# An antibody Fv against the biotin carboxyl carrier protein

A tryptophan, the only one in the target sequence, sits on a strand beside a lysine, in a site that mixes hydrophobic and charged side chains. The target is the biotin carboxyl carrier protein subunit of a bacterial acetyl-CoA carboxylase. All structures and binding outcomes described here are computed predictions, not measurements.

Target sequence: MSEIRAPITGNVWKVLVGEGDAIEVDQMVAILESMKLEIPVESEHAGTVKKVLVRPDDVVTEGDVMVELG

Starting Fv: VH: QVQLKQSGPGLVQPSQSLSITCTVSGFSLTDVLIHWVRQSPGKGLEWLGVIWNNGRKYYNTPFTSRLSINKDNSKSQVFFKMNSLQSNDTAIYYCARSLSWLPDYFDYWGQGTLVTVSA VL: DILLTQSPVILSVSPGERVSFSCRASQSVSNRLHWYQQRTNGSPRLLIKYATTLADGIPSRFSGSGSGTDFTLSINSVESEDIADYYCQQSYGAADTFGAGTKLELK

Folding the sequences together gives this model.
């Protein structure tokens, strides 16, 4: 099981994927906002989305799991 | 003064490709996102996709297989291409901008390009 | 995709009247709901951002309210130049979506 983690602390601006979606390496799966900058969250793994653990407006800390792949 | 100017209207045969150039002035493409939105009688306003200030792209799911958005920052131009057009792709196509730090809404729009796909 | 339902389809009013436009979202969009005006043969024009904030250059007779799923655009005294179609747009979901619009016309 692979996980996609927050690369920095910030607010979740958008979640671009849902359960069951097929994900490719380097695919953008979410966008964080930190200090008025938008930070893409890209997957280092291919897989199928098993769970999405964040919603827009959630606050995440660097390293938090945002998406689980199956 | 902020302007987005789109290349002119097109008549497209079924299965052919559509290309629209959006030329901007009054701002730098490195400071904005450029979105593409179309308007048709059947589906109203539809968001198609976006190119980021850094050149990353995101396309609305129904269009991922046939949409390509590119830009040339030095020429202040954004290029919209959509393949395999059918009659239900007949619409007015807009480019619209959002500031990269205010990406939620579209503060300036192009004049629109009417695209008609013959039956 | 998040569905935005606008009502009514058509508003018919006399100049000087107050009018309200409704937009309901199929799920919460927080305050990420924006309003546009489109005159005949024109492009959309931003009126209200983030549900309640007036965009630059928009007359103060326009206002917005709501959050979550239920949003309202109001014009406190309609002028003839306000005859147009009005659309809501959400930016909460992965894809932005728009309502089908409300047409404002004069009696």
């Amino acid at each position: 099981m692979s996980e996609i983690r927050a690369p920095i602390t910030g607010n979740v601006w958008k979640v671009l994927v849902g359960e069951g979606d097929a994900i490719e390496v380097d695919q953008m799966v979410a966008i964080l906002e930190s200090m008025k900058l938008e930070i893409p969250v890209e997957s280092e793994h291919a897989g199928t989305v098993k769970k999405v653990l964040v919603r827009p407006d959630d606050v995440v800390t660097e390293g938090d799991v945002m998406v689980e792949l199956g | 003064q902020v302007q987005l100017k789109q290349s002119g209207p097109g008549l497209v045969q079924p299965s052919q490709s559509l290309s629209i150039t959006c030329t901007v002035s009054g701002f730098s493409l490195t400071d904005v996102l450029i979105h593409w939105v179309r308007q048709s009688p059947g589906k109203g306003l539809e968001w198609l996709g976006v190119i980021w200030n850094n050149g990353r792209k995101y396309y609305n799911t129904p269009f991922t297989s046939r949409l390509s958005i590119n830009k040339d920052n030095s020429k202040s131009q954004v290029f919209f291409k959509m393949n395999s057009l059918q009659s239900n792709d007949t619409a007015i196509y807009y480019c619209a901008r959002s500031l990269s730090w205010l990406p939620d809404y579209f503060d300036y729009w192009g004049q629109g390009t009417l695209v008609t796909v013959s039956a | 995709d998040i569905l935005l339902t606008q009502s009514p389809v058509i508003l018919s009013v006399s100049p000087g009247e107050r009018v309200s436009f409704s937009c309901r979202a199929s799920q919460s969009v927080s305050n990420r709901l924006h309003w546009y005006q489109q005159r005949t043969n024109g492009s959309p024009r931003l009126l209200i951002k983030y549900a309640t904030t007036l965009a630059d250059g928009i007359p103060s007779r326009f206002s917005g309210s709501g959050s979550g799923t239920d949003f309202t655009l109001s014009i406190n005294s309609v002028e003839s130049e306000d005859i147009a179609d009005y659309y809501c747009q959400q930016s909460y979901g992965a894809a932005d979506t728009f309502g089908a619009g409300t047409k404002l016309e004069l009696k």

Numbering is sequential along each chain and follows no antibody scheme. Binder residues are labelled heavy-chain or light-chain, and unlabelled residues belong to the target. Each step edits the parent sequence, meaning the best design so far.

## Light-chain R32L and Y92V

In CDR-L1, light-chain Arg32 lies against Trp13, hydrogen-bonds to its backbone and forms a salt bridge with Asp57. In CDR-L3, light-chain Tyr92 rests on Pro56. Predicted binding strength for the R32L and Y92V variant is far lower than for the parent sequence, which is kept. No reliable pose emerges. Leucine cannot supply arginine's polar bonds and valine offers less surface than tyrosine, so either edit could be responsible.

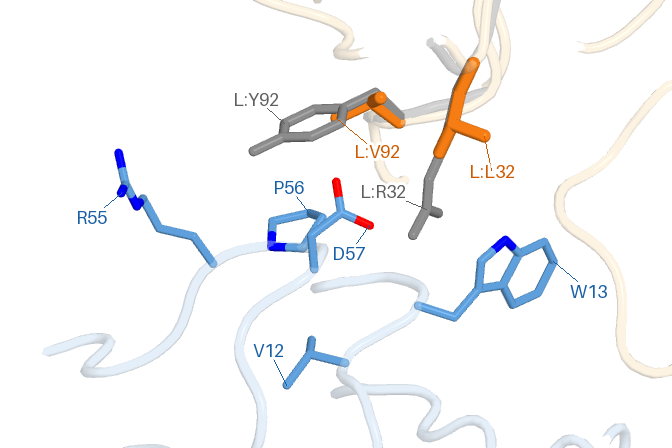
Light-chain R32L and Y92V are overlaid on the parent pose near Trp13, Pro56 and Asp57, with old side chains gray, new ones orange and target residues blue. The close-ups each come from a single predicted structure, whose polar contacts are dashed; the text counts only contacts that most of the models share.

## Heavy-chain W52D

Heavy-chain Trp52, in CDR-H2, contacts Trp13, Met28 and Ile31. Modelling W52D suggests much better binding to the target, and the variant becomes the parent sequence.

The aspartate only grazes Met28, but the pose shifts. Heavy-chain Arg56 moves from Pro40 to Met28, heavy-chain Tyr58 hydrogen-bonds to the Met28 backbone, and the backbone of heavy-chain Trp101 bonds to Trp13, which loses its contact with heavy-chain Pro103. The benefit probably comes from removing a bulky ring and letting its neighbours settle.

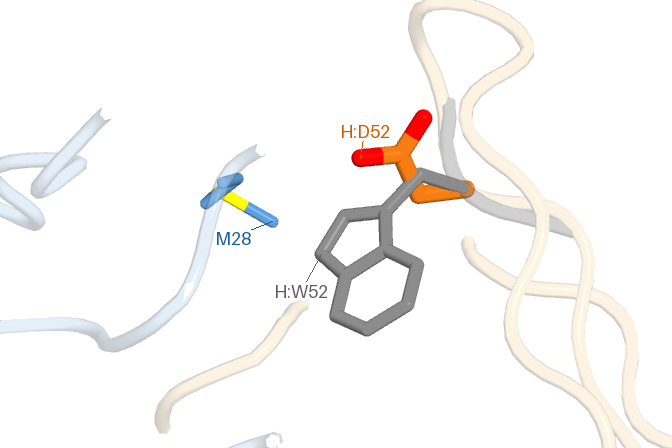
Heavy-chain W52D is shown beside Met28, with the old binder overlaid on the new pose.

## Heavy-chain R56K

Heavy-chain Arg56, in CDR-H2, now lies on Met28 and pairs with Glu42. Taken on its own, R56K is predicted to disfavor binding strongly, and it is dropped. The variant cannot be placed with confidence. Since lysine keeps the positive charge, arginine's reach or flat end group may be what matters.

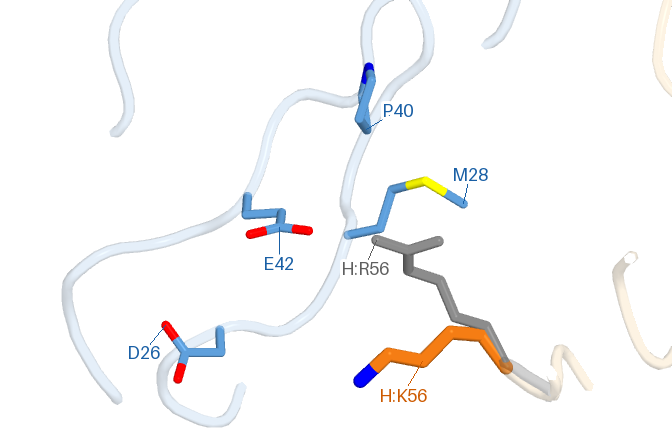
Heavy-chain R56K is overlaid on the parent pose near Met28, Pro40 and Glu42.

## Heavy-chain D104I and light-chain A94L

Heavy-chain Asp104, in CDR-H3, brushes Trp13, while light-chain Ala94, in CDR-L3, meets Leu16. D104I with A94L gives a worse predicted binder, so neither edit is kept. The isoleucine reaches Lys14, the leucine spans Val15, Leu16 and Val17, and heavy-chain Leu102 gains Glu33. However, the backbone of light-chain Ser91 loses its hydrogen bond to Lys14. Extra hydrophobic contact may not repay disturbing the lysine's polar surroundings.

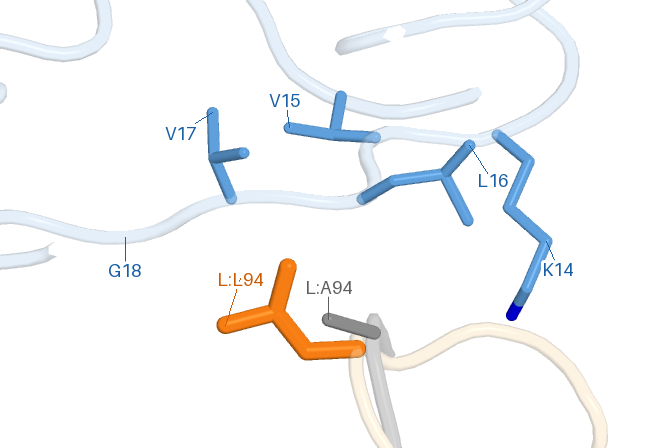
Light-chain A94L is shown with Val15, Leu16 and Val17.

## Heavy-chain S100G and light-chain S91A

Heavy-chain Ser100, in CDR-H3, hydrogen-bonds to Glu38, and light-chain Ser91, in CDR-L3, binds Lys14 through its backbone. Computed binding strength for the S100G and S91A variant is higher than for the parent sequence, and both edits are carried forward.

The alanine keeps the backbone bond, while the glycine scarcely meets Glu38. Heavy-chain Leu102 gains Glu33 and Lys36 but loses a backbone bond to Trp13. Heavy-chain Arg56 regains Pro40, and heavy-chain Tyr58 leaves Met28. Glycine may let CDR-H3 seat more comfortably, although this step does not separate the two edits.

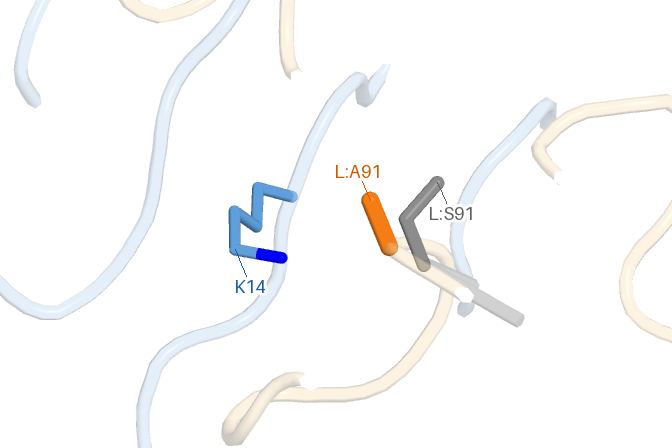
Light-chain S91A is shown beside Lys14.

## Heavy-chain L102I

Heavy-chain Leu102, in CDR-H3, nestles among Trp13, Glu33, Lys36 and Glu38, and its backbone bonds to Glu38. Modelling L102I suggests essentially unchanged binding, so the parent sequence stays. Isoleucine keeps everything except the Lys36 contact, which therefore seems to contribute little.

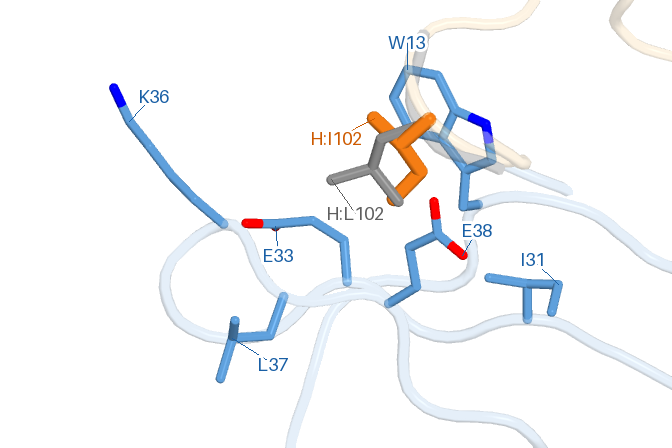
Heavy-chain L102I is shown among Trp13, Glu33, Lys36 and Glu38.

## Heavy-chain R56W and L102I

Heavy-chain Arg56 touches Met28 and Pro40 and pairs with Glu42, while heavy-chain Leu102 occupies its niche beside Trp13. Taken together, R56W and L102I appear roughly binding-neutral in the prediction, and neither is adopted. The tryptophan lies against Met28 and Glu42, and the isoleucine again misses Lys36. Packing by the broad ring may offset the lost salt bridge.

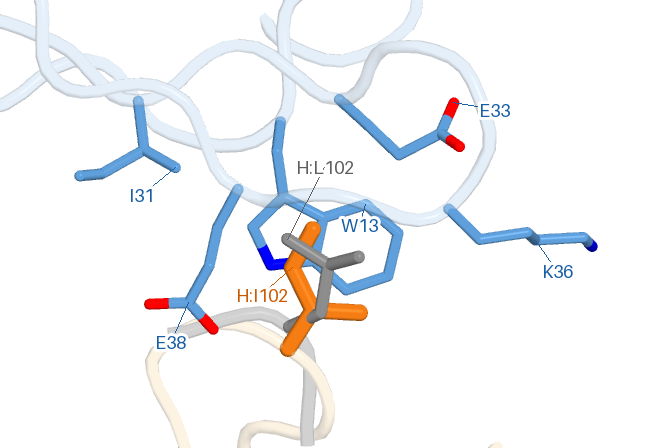
Heavy-chain L102I is shown with Trp13, Ile31, Glu33, Lys36 and Glu38.

## Heavy-chain G100Y and light-chain Y92D

Heavy-chain Gly100 is just within reach of Glu38, and light-chain Tyr92 covers Pro56. G100Y with Y92D makes a far worse predicted binder, and the pair is discarded. No dependable pose is available to explain why. Tyrosine might crowd CDR-H3, and aspartate would be a poor substitute for an aromatic ring against proline.

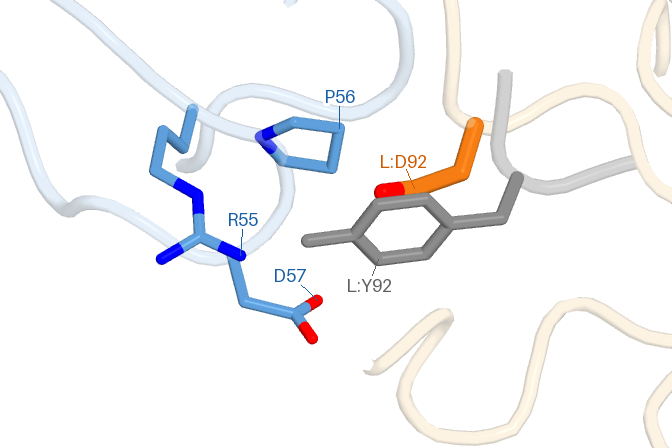
Light-chain Y92D is shown near Arg55, Pro56 and Asp57.

## Heavy-chain D52E and D104E

Heavy-chain Asp52 and Asp104 make only glancing contact, with Met28 and Trp13 respectively. Expected binding strength for the D52E and D104E variant is far lower than for the parent sequence, which stands.

Heavy-chain Glu52 still skims Met28, and heavy-chain Glu104 gains a salt bridge with Lys14. Meanwhile, light-chain Ala91 loses its backbone bond to Lys14, and heavy-chain Arg56 leaves Pro40. As with D104I, reaching the lysine may displace an existing partner, though neither replacement is tested alone.

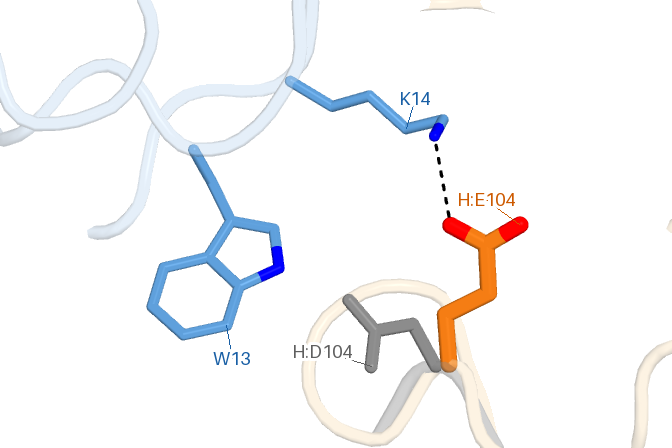
Heavy-chain D104E is shown with Trp13 and Lys14.

## Heavy-chain L102F and light-chain R32E

Both heavy-chain Leu102 and light-chain Arg32 press on Trp13, and the arginine also pairs with Asp57. Modelling L102F with R32E suggests much poorer binding, and both are set aside. The pose is uncertain. Glutamate would plausibly repel Asp57, and phenylalanine may be too large for a niche that accepts leucine or isoleucine.

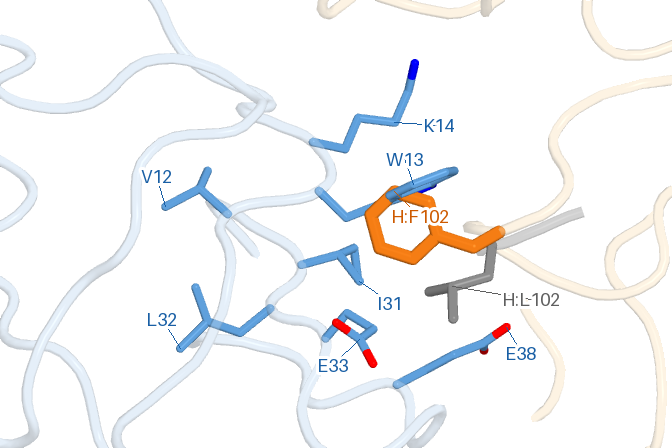
Heavy-chain L102F is overlaid on the parent pose near Trp13, Glu33 and Glu38.

## Heavy-chain G100N

Heavy-chain Gly100 has no side chain and hardly contacts Glu38. Taken on its own, G100N is predicted to disfavor binding heavily, so glycine stays. The asparagine rests against Glu38, and heavy-chain Leu102 loses Lys36. These contacts explain little, because L102I gives up Lys36 without apparent cost. The loop may instead need glycine's small size or backbone freedom.

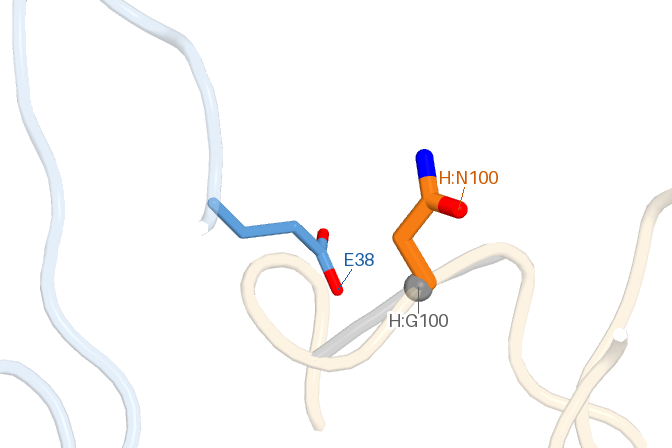
Heavy-chain G100N is shown beside Glu38.

## Light-chain R32Y

Light-chain Arg32 links Trp13, its backbone and Asp57. R32Y yields a far worse predicted binder and is not retained. The variant has no trustworthy pose. A tyrosine could in principle lie against tryptophan, but it cannot form the salt bridge, which suggests that this position needs arginine's combination of packing, hydrogen bonding and charge.

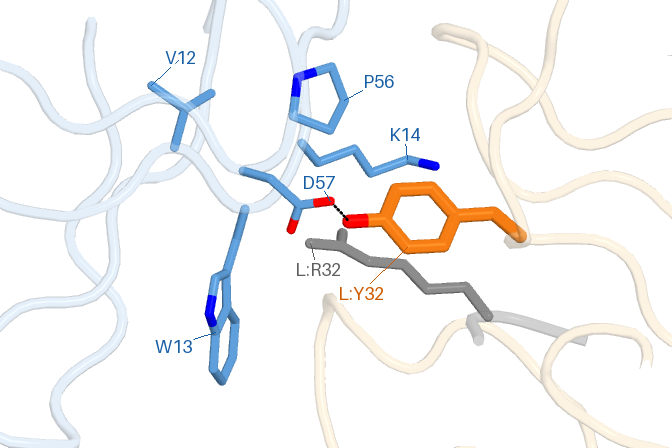
Light-chain R32Y is overlaid on the parent pose near Trp13 and Asp57.

## Heavy-chain R56W

This step makes R56W alone, replacing the heavy-chain arginine that meets Met28, Pro40 and Glu42. Modelled binding strength is about level with the parent sequence, which is retained. The tryptophan keeps only Met28, so the salt bridge seems replaceable. A large, flat group against the methionine would explain why arginine and tryptophan both serve where lysine does not.

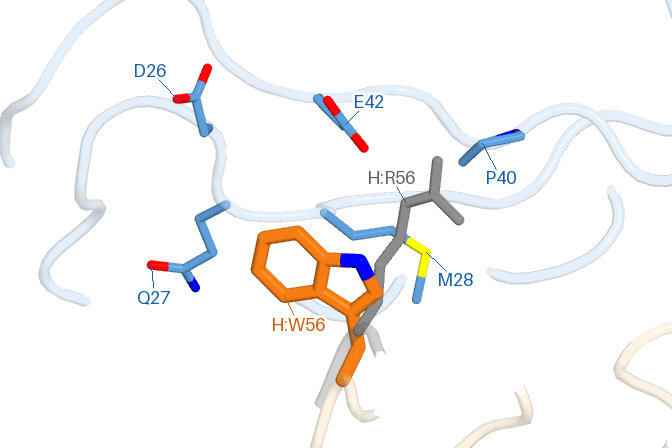
Heavy-chain R56W is shown with Met28, Pro40 and Glu42.

## Heavy-chain Y58R and G100L

Heavy-chain Tyr58, in CDR-H2, leans on Leu16, and heavy-chain Gly100 borders Glu38. Modelling Y58R with G100L suggests far poorer binding, and the parent sequence is unchanged.

The new arginine keeps Leu16 but brings positive charge close to Lys14, while the leucine hardly engages Glu38. The pose shifts, parting heavy-chain Arg56 from Met28 and Glu42, and heavy-chain Trp101 from Lys14. Repulsion and the loss of glycine may both contribute.

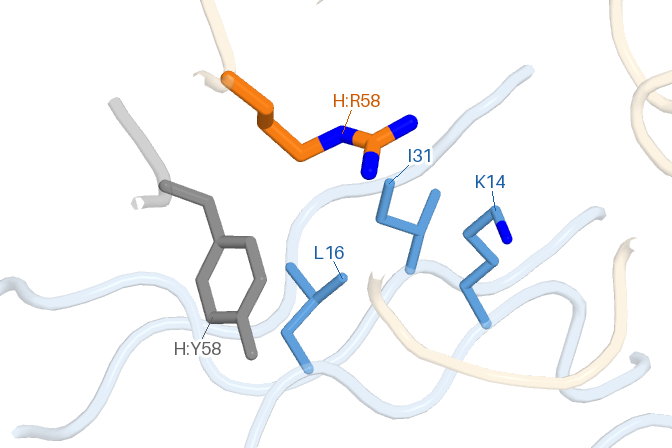
Heavy-chain Y58R is shown near Lys14, Leu16 and Ile31.

## Heavy-chain D52F and G100S

Heavy-chain Asp52 and Gly100 lightly touch Met28 and Glu38 respectively. Taken together, D52F and G100S are predicted to disfavor binding greatly, and neither is kept.

The phenylalanine covers Met28 and Ile31, while the serine only grazes Glu38. Heavy-chain Pro103 and Asp104 close on Trp13, but heavy-chain Arg56 leaves Met28. Heavy-chain Trp101 trades Lys14 for Lys36 and loses its backbone bond to Trp13. This partly reverses the rearrangement seen with W52D, suggesting that an aromatic ring here obstructs its neighbours, although the serine may share the blame.

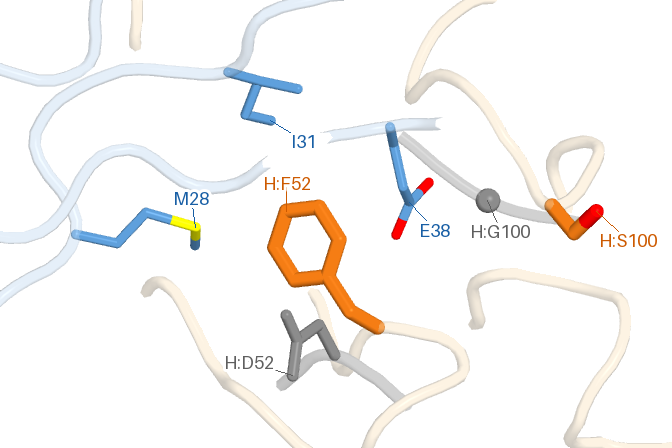
Heavy-chain D52F and G100S are shown with Met28, Ile31 and Glu38.

## Heavy-chain L102I and light-chain A91T

Heavy-chain Leu102 contacts Trp13, Glu33, Lys36 and Glu38, and light-chain Ala91 bonds to Lys14. L102I with A91T brings no appreciable change in predicted binding, and the parent sequence remains. Isoleucine again gives up only Lys36. Threonine preserves the Lys14 bond, presumably because the backbone makes it.

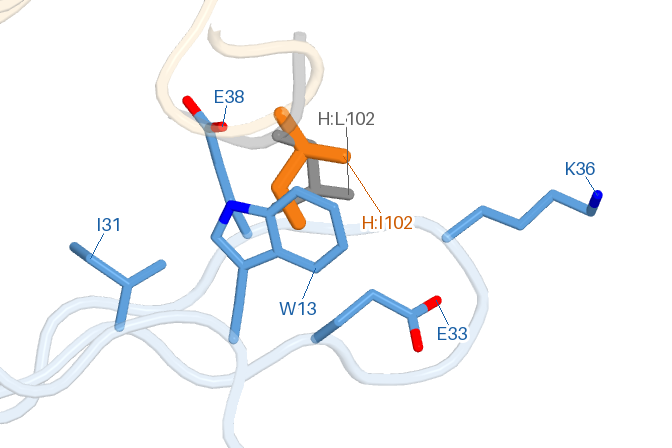
Heavy-chain L102I is shown beside Trp13, Glu33, Lys36 and Glu38.

## What the target asks of a binder

The best design carries heavy-chain W52D and S100G with light-chain S91A. It is predicted to bind far better than the starting Fv, and its interface is modelled with confidence.

Final Fv: VH: QVQLKQSGPGLVQPSQSLSITCTVSGFSLTDVLIHWVRQSPGKGLEWLGVIDNNGRKYYNTPFTSRLSINKDNSKSQVFFKMNSLQSNDTAIYYCARSLGWLPDYFDYWGQGTLVTVSA VL: DILLTQSPVILSVSPGERVSFSCRASQSVSNRLHWYQQRTNGSPRLLIKYATTLADGIPSRFSGSGSGTDFTLSINSVESEDIADYYCQQAYGAADTFGAGTKLELK

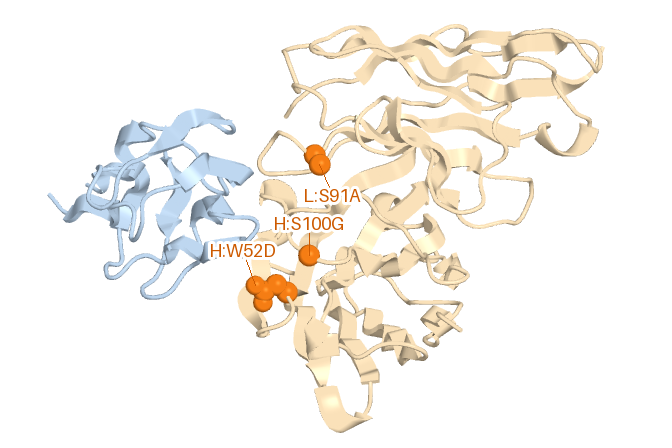
The whole final complex is shown with the target pale blue, the binder pale orange and the side chains that differ from the start as orange spheres.

The predictions favor a binder that surrounds Trp13 and Lys14. Trp13 is held by light-chain Arg32, light-chain Tyr50 and a leucine or isoleucine at heavy-chain 102. The arginine also pairs with Asp57, and every variant lacking it fares far worse. Lys14 takes backbone bonds from light-chain Ala91 and Gly93 and a salt bridge from light-chain Asp96.

Heavy-chain Trp101, never edited, spans Lys14, Leu16, Met28, Ile31 and Glu38. Around it, heavy-chain Tyr58 and light-chain Ala94 cover Leu16, and arginine or tryptophan at heavy-chain 56 covers Met28. Light-chain Tyr92 adds an aromatic face against Pro56.

The predictions also favor small residues at two positions that scarcely touch the target: aspartate at heavy-chain 52 and glycine at heavy-chain 100. They argue against bulk at either, and against lysine at heavy-chain 56. Less certainly, since the evidence comes from paired edits, they disfavor positive charge near Lys14 and replacements at heavy-chain 104 that reach it. On this surface, an added contact seems to be worth little if it unsettles those already in place.